Student: The target is an NlpC/P60 domain-containing protein from Pseudomonadales: MAQAYNPDHAIAAARRFVGCKWRHRGRTRFGIDCIGLLVKAMQAGGILMRDRVDYGREPWNDGLQKELFAHFGEPVTHPPKAGDVALIHLPDNPAPSHIGLIGELDGRLTLIHSASELNVCEHGLTDDWLSCIVARYRP

The starting design is a 68-residue minibinder: MKIKIYSNKDELLKLIFDGGEVTVYIVNKYVSKPPYKYDKLYSVKENSESYRELMLLIEEEGLKLIKE

Folding the sequences together gives this model.
């Protein structure tokens, strides 16, 4: 049975966390990390993901691209669209270990994510951020 | 001094009531084992607006009282 992804529900769920603190392995509005935010957004969008805790302490850090492929299949090559899951390679990291959800506000694409320096935020999907996206998945 | 512990599937929240102040601690129960090493979050005055907001958030996150 195919799961029907609802990107509006995923985006709405992610937005409920905007303003919350980043917290390593957090899963509530008392603190949440990038993987936690994705899991909560996907659940609301109709996609069940295995939580990172099922893979031990740091499996997502070493195999995040593989986990996203296992859940979502081949990355898309079409232009970015609201609801896409973005795998992000931050400049100072040895591997792509960050995740965001692409949203839309006032006709422009945004990035919704939880990062240690930014906490949970939504901001414009600028060219600088686009250059850090190494893969996108359309559930 | 009074201690309350709340839990959902992911996290434990410990509230310490002392002298009219409530200090909030948290731990992810899958990355920590007993005895848990809680992280301090903040403190609020008991019966304040911030305390009522804390109680509402506990309810919204499905955290259930498991010990007091």
């Amino acid at each position: 049975m195919a799961q029907a992804y609802n990107p509006d529900h995923a985006i709405a769920a992610a937005r409920r966390f905007v303003g919350c603190k980043w917290r390593h392995r957090g899963r509530t509005r008392f603190g949440i990390d990038c993987i936690g935010l994705l899991v909560k957004a996907m659940q609301a969008g109709g996609i069940l993901m295995r939580d990172r805790v099922d893979y031990g302490r740091e499996p997502w850090n070493d195999g995040l691209q593989k986990e996203l492929f296992a859940h979502f299949g081949e990355p898309v090559t079409h232009p970015p669209k609201a609801g896409d899951v973005a795998l992000i390679h931050l400049p100072d990291n040895p591997a792509p270990s960050h995740i965001g959800l692409i949203g839309e506000l006032d006709g422009r694409l945004t990035l919704i994510h939880s990062a240690s320096e930014l906490n949970v935020c939504e901001h414009g999907l600028t060219d600088d951020w686009l250059s850090c996206i190494v893969a996108r998945y359309r559930p | 001094m009074k201690i309350k512990i709340y839990s959902n599937k992911d996290e434990l929240l410990k509230l310490i009531f002392d002298g009219g102040e409530v200090t909030v601690y948290i731990v992810n129960k899958y990355v920590s084992k007993p005895p848990y090493k809680y992280d301090k979050l903040y403190s609020v005055k008991e019966n304040s607006e911030s305390y009522r907001e804390l109680m509402l958030l506990i309810e919204e996150e499905g955290l259930k009282l498991i010990k007091e």

How does it sit?

Tutor: Every structure and outcome here comes from prediction, with nothing measured in an assay. The binder lies against an arginine-rich target loop running from Arg23 to Gly31. Its strand residues Leu13, Ile26 and Leu41, helix residues Leu54 and Leu57, and loop residue Leu63 gather around target Phe30. Binder Glu11 and Glu60 form salt bridges with target Arg23 and Arg29, respectively. This design is our first reference, and any variant that beats the reference replaces it.

Student: Is L41M with E61D a favourable first step for binding?

Tutor: No, it is predicted to be unfavourable, and the binder has no reliable placement. Binder Leu41 touches target Phe30, while Glu61, on the helix, rests against target Thr28 and Arg29 and hydrogen-bonds to the Arg29 backbone. Methionine is more flexible and aspartate shorter, so either could loosen the fit.

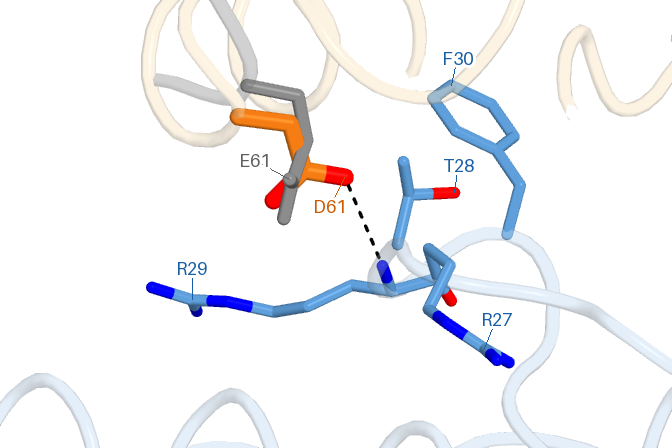
E61D is shown near target Arg27, Thr28, Arg29 and Phe30, with the old side chain gray, the new one orange and target residues blue. In every panel, a dashed line is a polar contact in that particular model; a bond that most other predictions lack is treated as absent in the text.

Student: Would K9F with L13F bind better or worse than the reference?

Tutor: Worse, by prediction, again without a trustworthy pose. Replacing Lys9 in a binder loop removes a positive charge near target Lys40, which sounds helpful. But Leu13 already meets target Phe30, and a bulky ring may not fit there. The paired mutations leave the cause open.

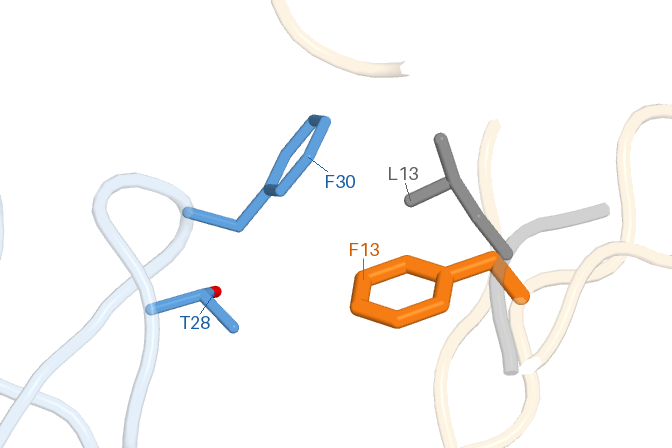
L13F is shown with target Thr28 and Phe30.

Student: Would E11W with L54S count as affinity maturation?

Tutor: No, predicted affinity erodes sharply, and no clear binding mode remains. Besides its bridge to target Arg23, the binder's strand residue Glu11 hydrogen-bonds to target Thr28 and the Arg27 backbone. Tryptophan cannot reproduce that network, and serine at 54 withdraws a hydrophobic contact from target Phe30. Both losses could matter.

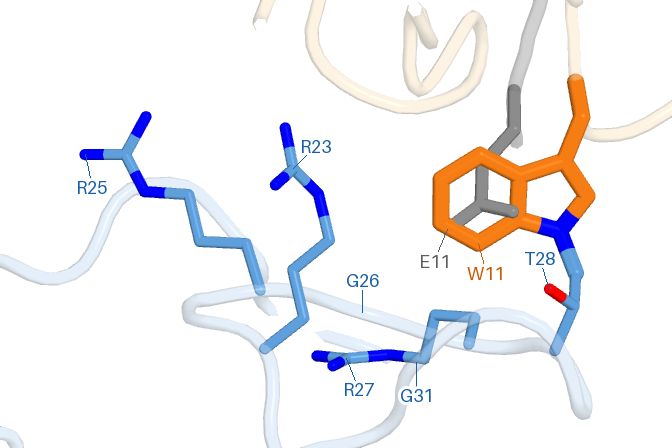
E11W is shown with target Arg23, Arg27 and Thr28.

Student: Does E11Q alone weaken binding?

Tutor: Yes, it is predicted to, and the pose becomes uncertain. Glutamine keeps the size of Glu11 and can still hydrogen-bond, but cannot form the salt bridge with target Arg23. That suggests the negative charge itself matters.

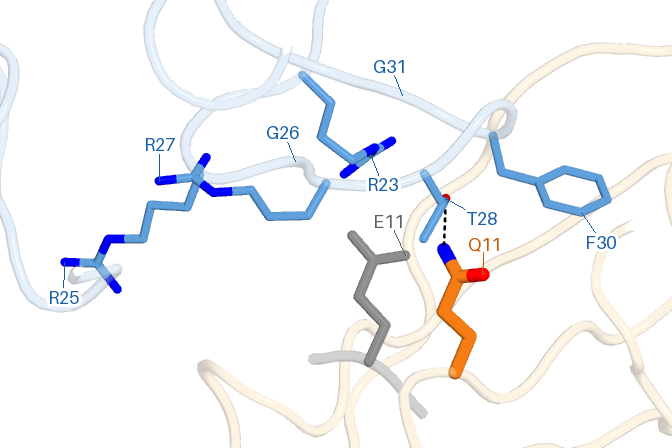
E11Q is shown with target Arg23, Arg27 and Thr28.

Student: Is D10E favourable?

Tutor: Yes, the prediction favours it, and it becomes the reference. Asp10, in a binder loop, lies against target Arg27 but close to the like-charged target Asp51. Glu10 keeps the Arg27 contact and forms a salt bridge with target Lys40. The extra carbon apparently brings the charge to a better partner, outweighing the loss of binder Glu61's backbone hydrogen bond.

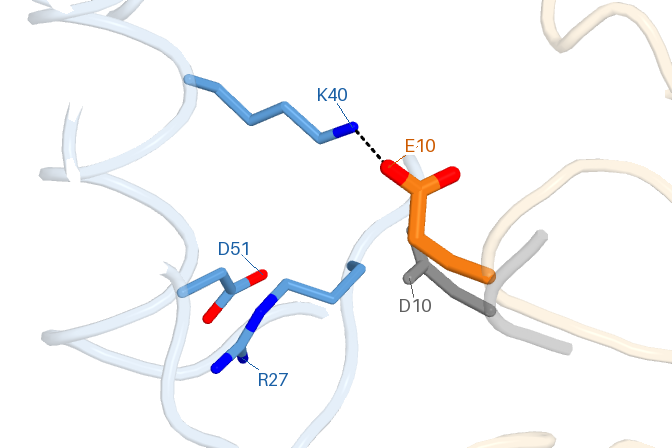
D10E is shown with target Arg27, Lys40 and Asp51.

Student: How would L41K compare with that reference?

Tutor: It is predicted to bind far worse, with no dependable pose. Binder Leu41 belongs to the hydrophobic cluster around target Phe30. Lysine probably pays heavily for burying a charge there, and it brings another positive group toward an arginine-rich surface.

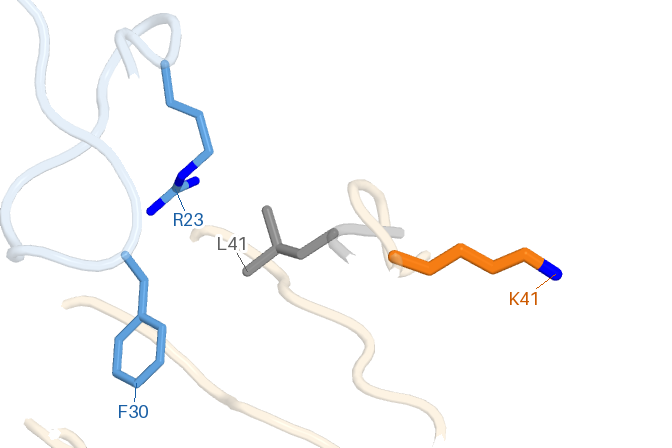
L41K is shown with target Arg23 and Phe30.

Student: Would E61A mature affinity?

Tutor: No, computed affinity falls steeply, and the binder's placement is unresolved. In this reference, Glu61 lies along target Thr28 and Arg29 and forms a salt bridge with the latter. Alanine has neither the reach nor the charge, so this single mutation suggests that Glu61 is an anchor.

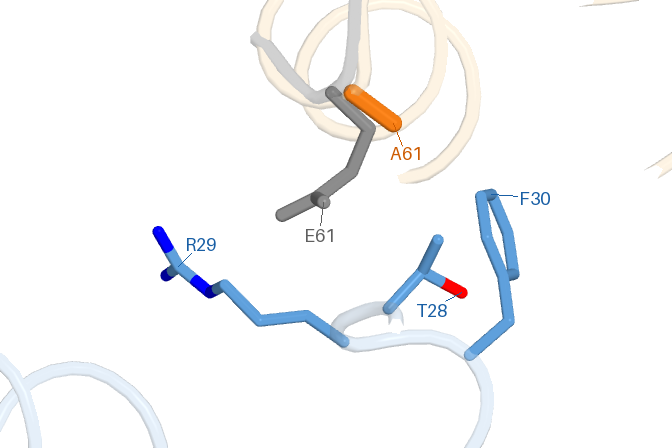
E61A is shown with target Thr28, Arg29 and Phe30.

Student: Does K9P with V31T weaken binding?

Tutor: Yes, in the model it does. Binder position 9 has no lasting target contact before or after, though proline could constrain its loop. Val31, in another binder loop, touches target Arg25 and Val53, whereas the more polar threonine keeps only Val53. Binder Glu11 also loses its packing against target Arg27, while Glu61 regains its backbone hydrogen bond. The lost packing may explain the decline.

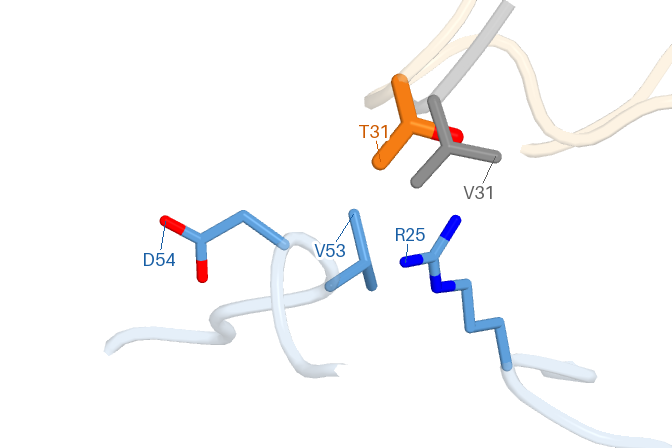
V31T is shown with target Arg25, Val53 and Asp54.

Student: Is N28D with L57I a favourable change?

Tutor: No, it is predicted to be very unfavourable, leaving no convincing pose. The binder's strand residue Asn28 hydrogen-bonds to the backbone of target Arg25, and Leu57 nestles against target Arg29 and Phe30. Aspartate loses the amide's hydrogen-bond donor, while isoleucine branches close to the backbone and suits helices less well. This step alone cannot separate them.

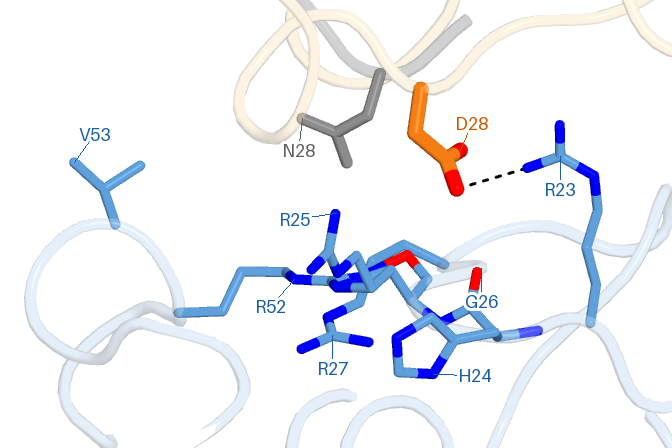
N28D is shown with target Arg23, Arg25, Arg27 and Arg52.

Student: Would L13K with E61D bind better or worse?

Tutor: Much worse, according to the prediction, which cannot place the binder with confidence. Lysine puts a charge where binder Leu13 meets target Phe30, and aspartate shortens the acid that bridges to target Arg29. Either could disturb the hold on these neighbouring residues.

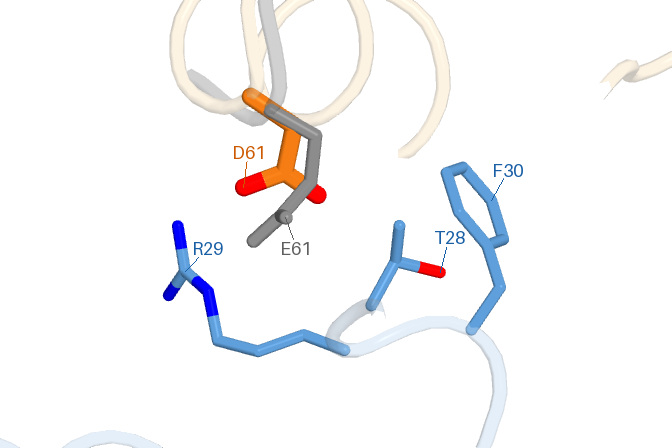
E61D is shown with target Thr28, Arg29 and Phe30, the variant laid onto the earlier design's pose.

Student: Would N28D with L63F be affinity-maturing?

Tutor: Yes, predicted affinity rises, and both mutations enter the reference. Binder Asp28 trades the hydrogen bond to target Arg25 for a salt bridge with target Arg52. Phe63 keeps leucine's contact with target Phe30, now offering an aromatic ring.

The surroundings shift too. Binder Tyr30 gains contact with target Arg52, and Ile26 leaves target Phe30. Glu11 loses its packing on target Arg27, while Glu10 gives up target Lys40 to lie by Val53 and Asp51. Neither mutation earns sole credit, but since Asp28 is acceptable here, L57I becomes the likelier culprit in the earlier pairing.

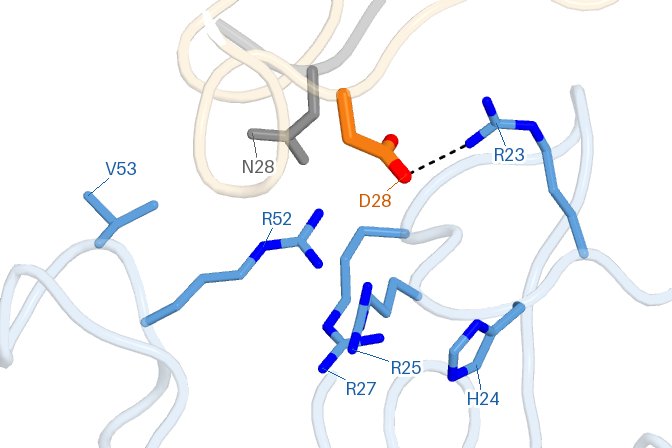
N28D is shown with target Arg23, Arg25, Arg52 and Val53.

Student: Does D39E weaken binding?

Tutor: No, predicted binding looks unaffected, so the reference stays. Asp39, on a binder strand, forms a salt bridge with target Arg23, and glutamate does the same. Either length seems to serve.

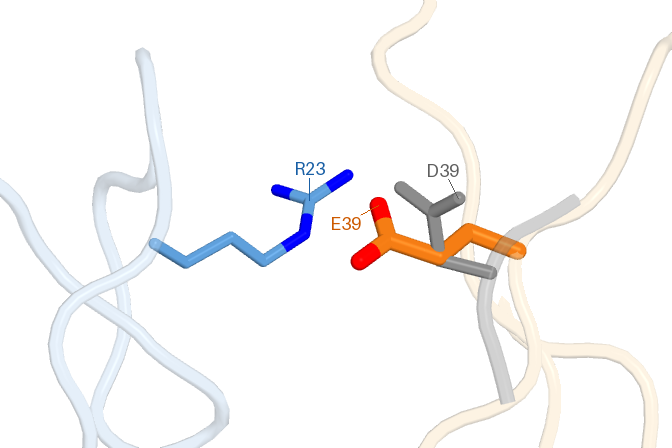
D39E is shown with target Arg23.

Student: Is D39S with E61D favourable?

Tutor: No, it is strongly unfavourable in the prediction, with no settled pose. Serine removes the charge paired with target Arg23, and aspartate shortens the side chain resting on target Thr28 and Arg29. All three variants carrying E61D have fared poorly, which casts suspicion on it, although it never appears alone.

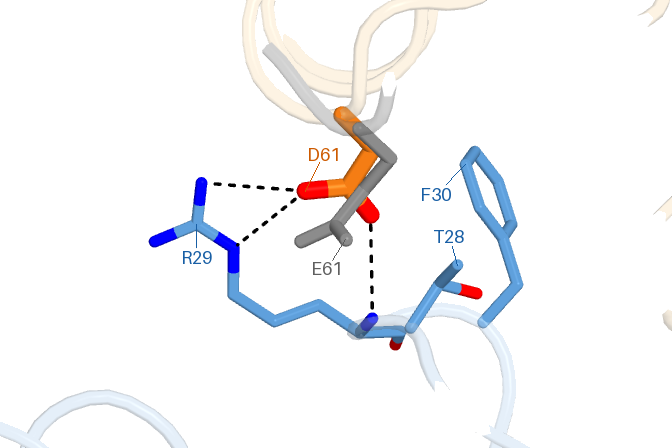
E61D is shown with target Thr28, Arg29 and Phe30.

Student: Would E60P do better or worse than the reference?

Tutor: It is expected to bind worse. Binder Glu60 bridges to target Arg29, whereas proline makes no consistent target contact and may distort the helix. Glu61 recovers its backbone hydrogen bond, but binder Glu10 and Glu11 both lose contacts with target Arg27, so the disturbance seems to spread.

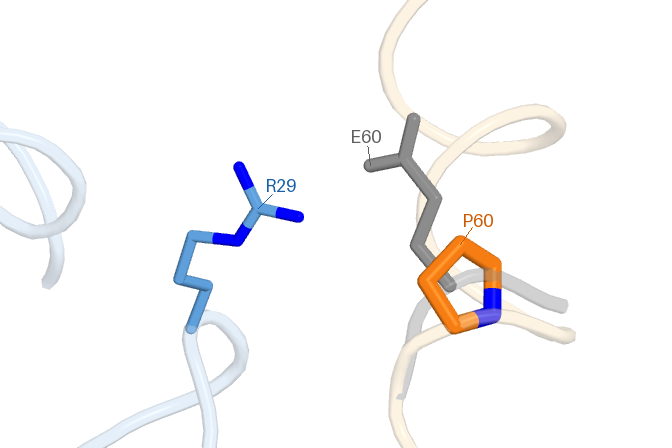
E60P is shown with target Arg29.

Student: Would Y30E with I58F mature affinity?

Tutor: No, modelled affinity drops greatly, and the pose is no longer credible. The binder's loop residue Tyr30 spreads over target Arg52, Val53 and Gly56, and Ile58, on the helix, touches target Phe30. Glutamate suits arginine in charge but lacks tyrosine's broad face, while phenylalanine may crowd the cluster. Either could be responsible.

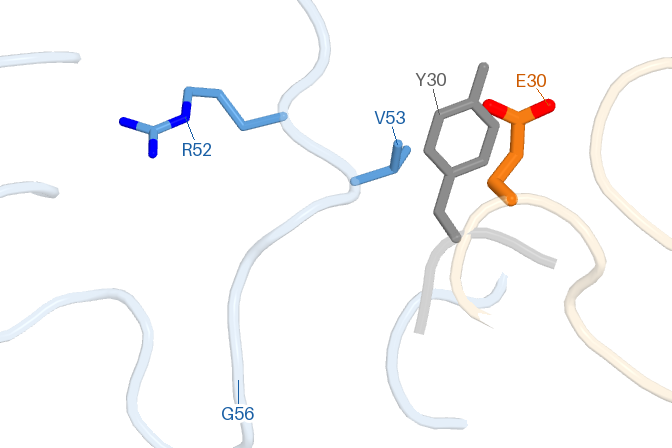
Y30E is shown with target Arg52, Val53 and Gly56.

Student: Does L12S with D39E weaken binding?

Tutor: No, it strengthens predicted binding, and both mutations are carried forward. Binder position 12, on a strand, has no persistent target contact as leucine or serine, and Glu39 now lacks the bridge to target Arg23. Elsewhere, binder Glu10 recovers its bridge to target Lys40, and Glu61 its hydrogen bond to the target Arg29 backbone. Since D39E alone is neutral, the gain probably comes indirectly from L12S or the combination, but the contacts don't show how.

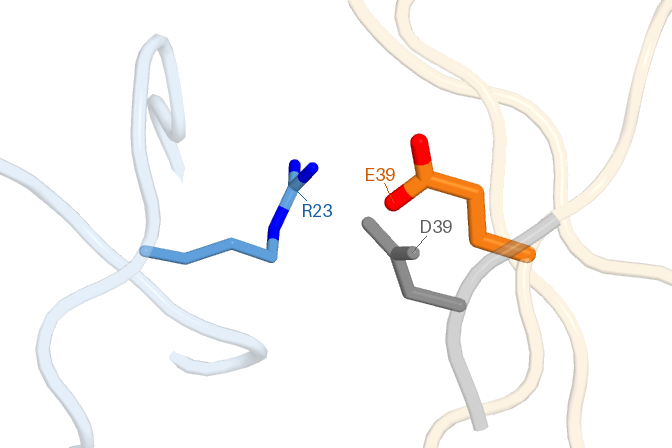
D39E is shown with target Arg23.

Student: Is Y30H with F63L favourable?

Tutor: No, predicted binding is far poorer. Binder Tyr30 now touches target Arg25, Arg27 and Val53 and hydrogen-bonds to the Arg25 backbone. Histidine retains all but the packing against Arg25. Binder Phe63 covers target Thr28 and Phe30, whereas leucine only grazes Phe30, and Glu61 loses its backbone hydrogen bond. Both smaller side chains give up contact, so both may contribute.

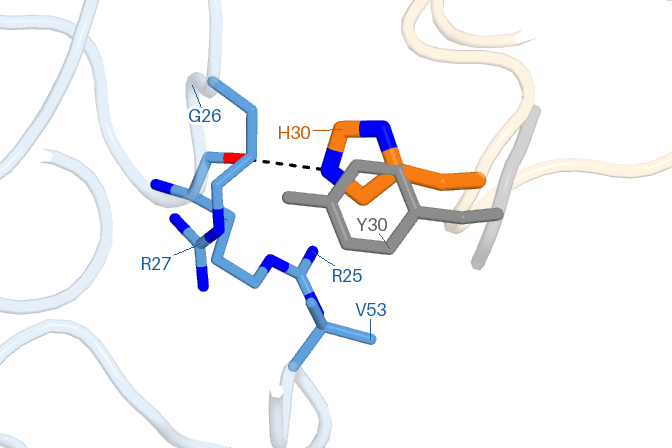
Y30H is shown with target Arg25, Gly26, Arg27 and Val53.

Student: Which design is best overall?

Tutor: The one carrying D10E, L12S, N28D, D39E and L63F. It is predicted to bind far better than the start, with a confidently modelled interface in which binder Asp28 now pairs with target Arg23.

Its sequence is: MKIKIYSNKEESLKLIFDGGEVTVYIVDKYVSKPPYKYEKLYSVKENSESYRELMLLIEEEGFKLIKE

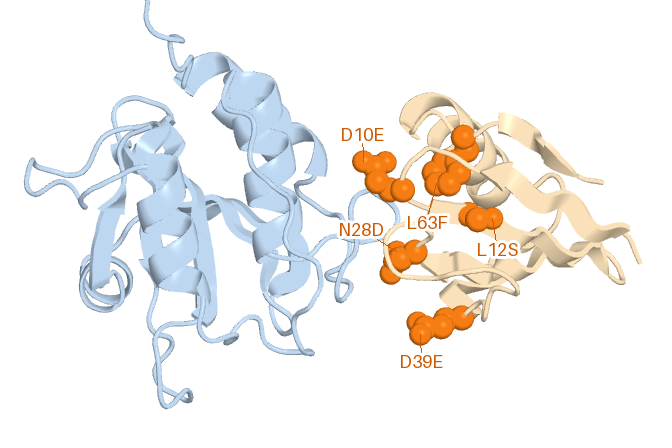
The whole final complex is shown with the target pale blue, the binder pale orange and the side chains that differ from the start as orange spheres.

Student: What does this target want from a binder?

Tutor: The predictions favour a hydrophobic pocket for target Phe30, with acids positioned to meet the basic residues around it. The pocket uses binder Leu13, Leu41, Leu54, Leu57, Ile58 and Phe63. Among the binder's acids, Glu11 and Asp28 meet target Arg23, Glu60 and Glu61 meet target Arg29, and Glu10 reaches target Lys40. Binder Tyr30 and Val31 supply packing against target Arg25.

The single mutations argue most clearly against neutralising Glu11, trimming Glu61 to alanine, putting lysine at 41 or placing proline at 60. The paired ones more tentatively discourage shortening Glu61 to aspartate, replacing Tyr30, or putting polar or differently shaped side chains in the pocket, where phenylalanine at 63 is the one replacement the best design keeps.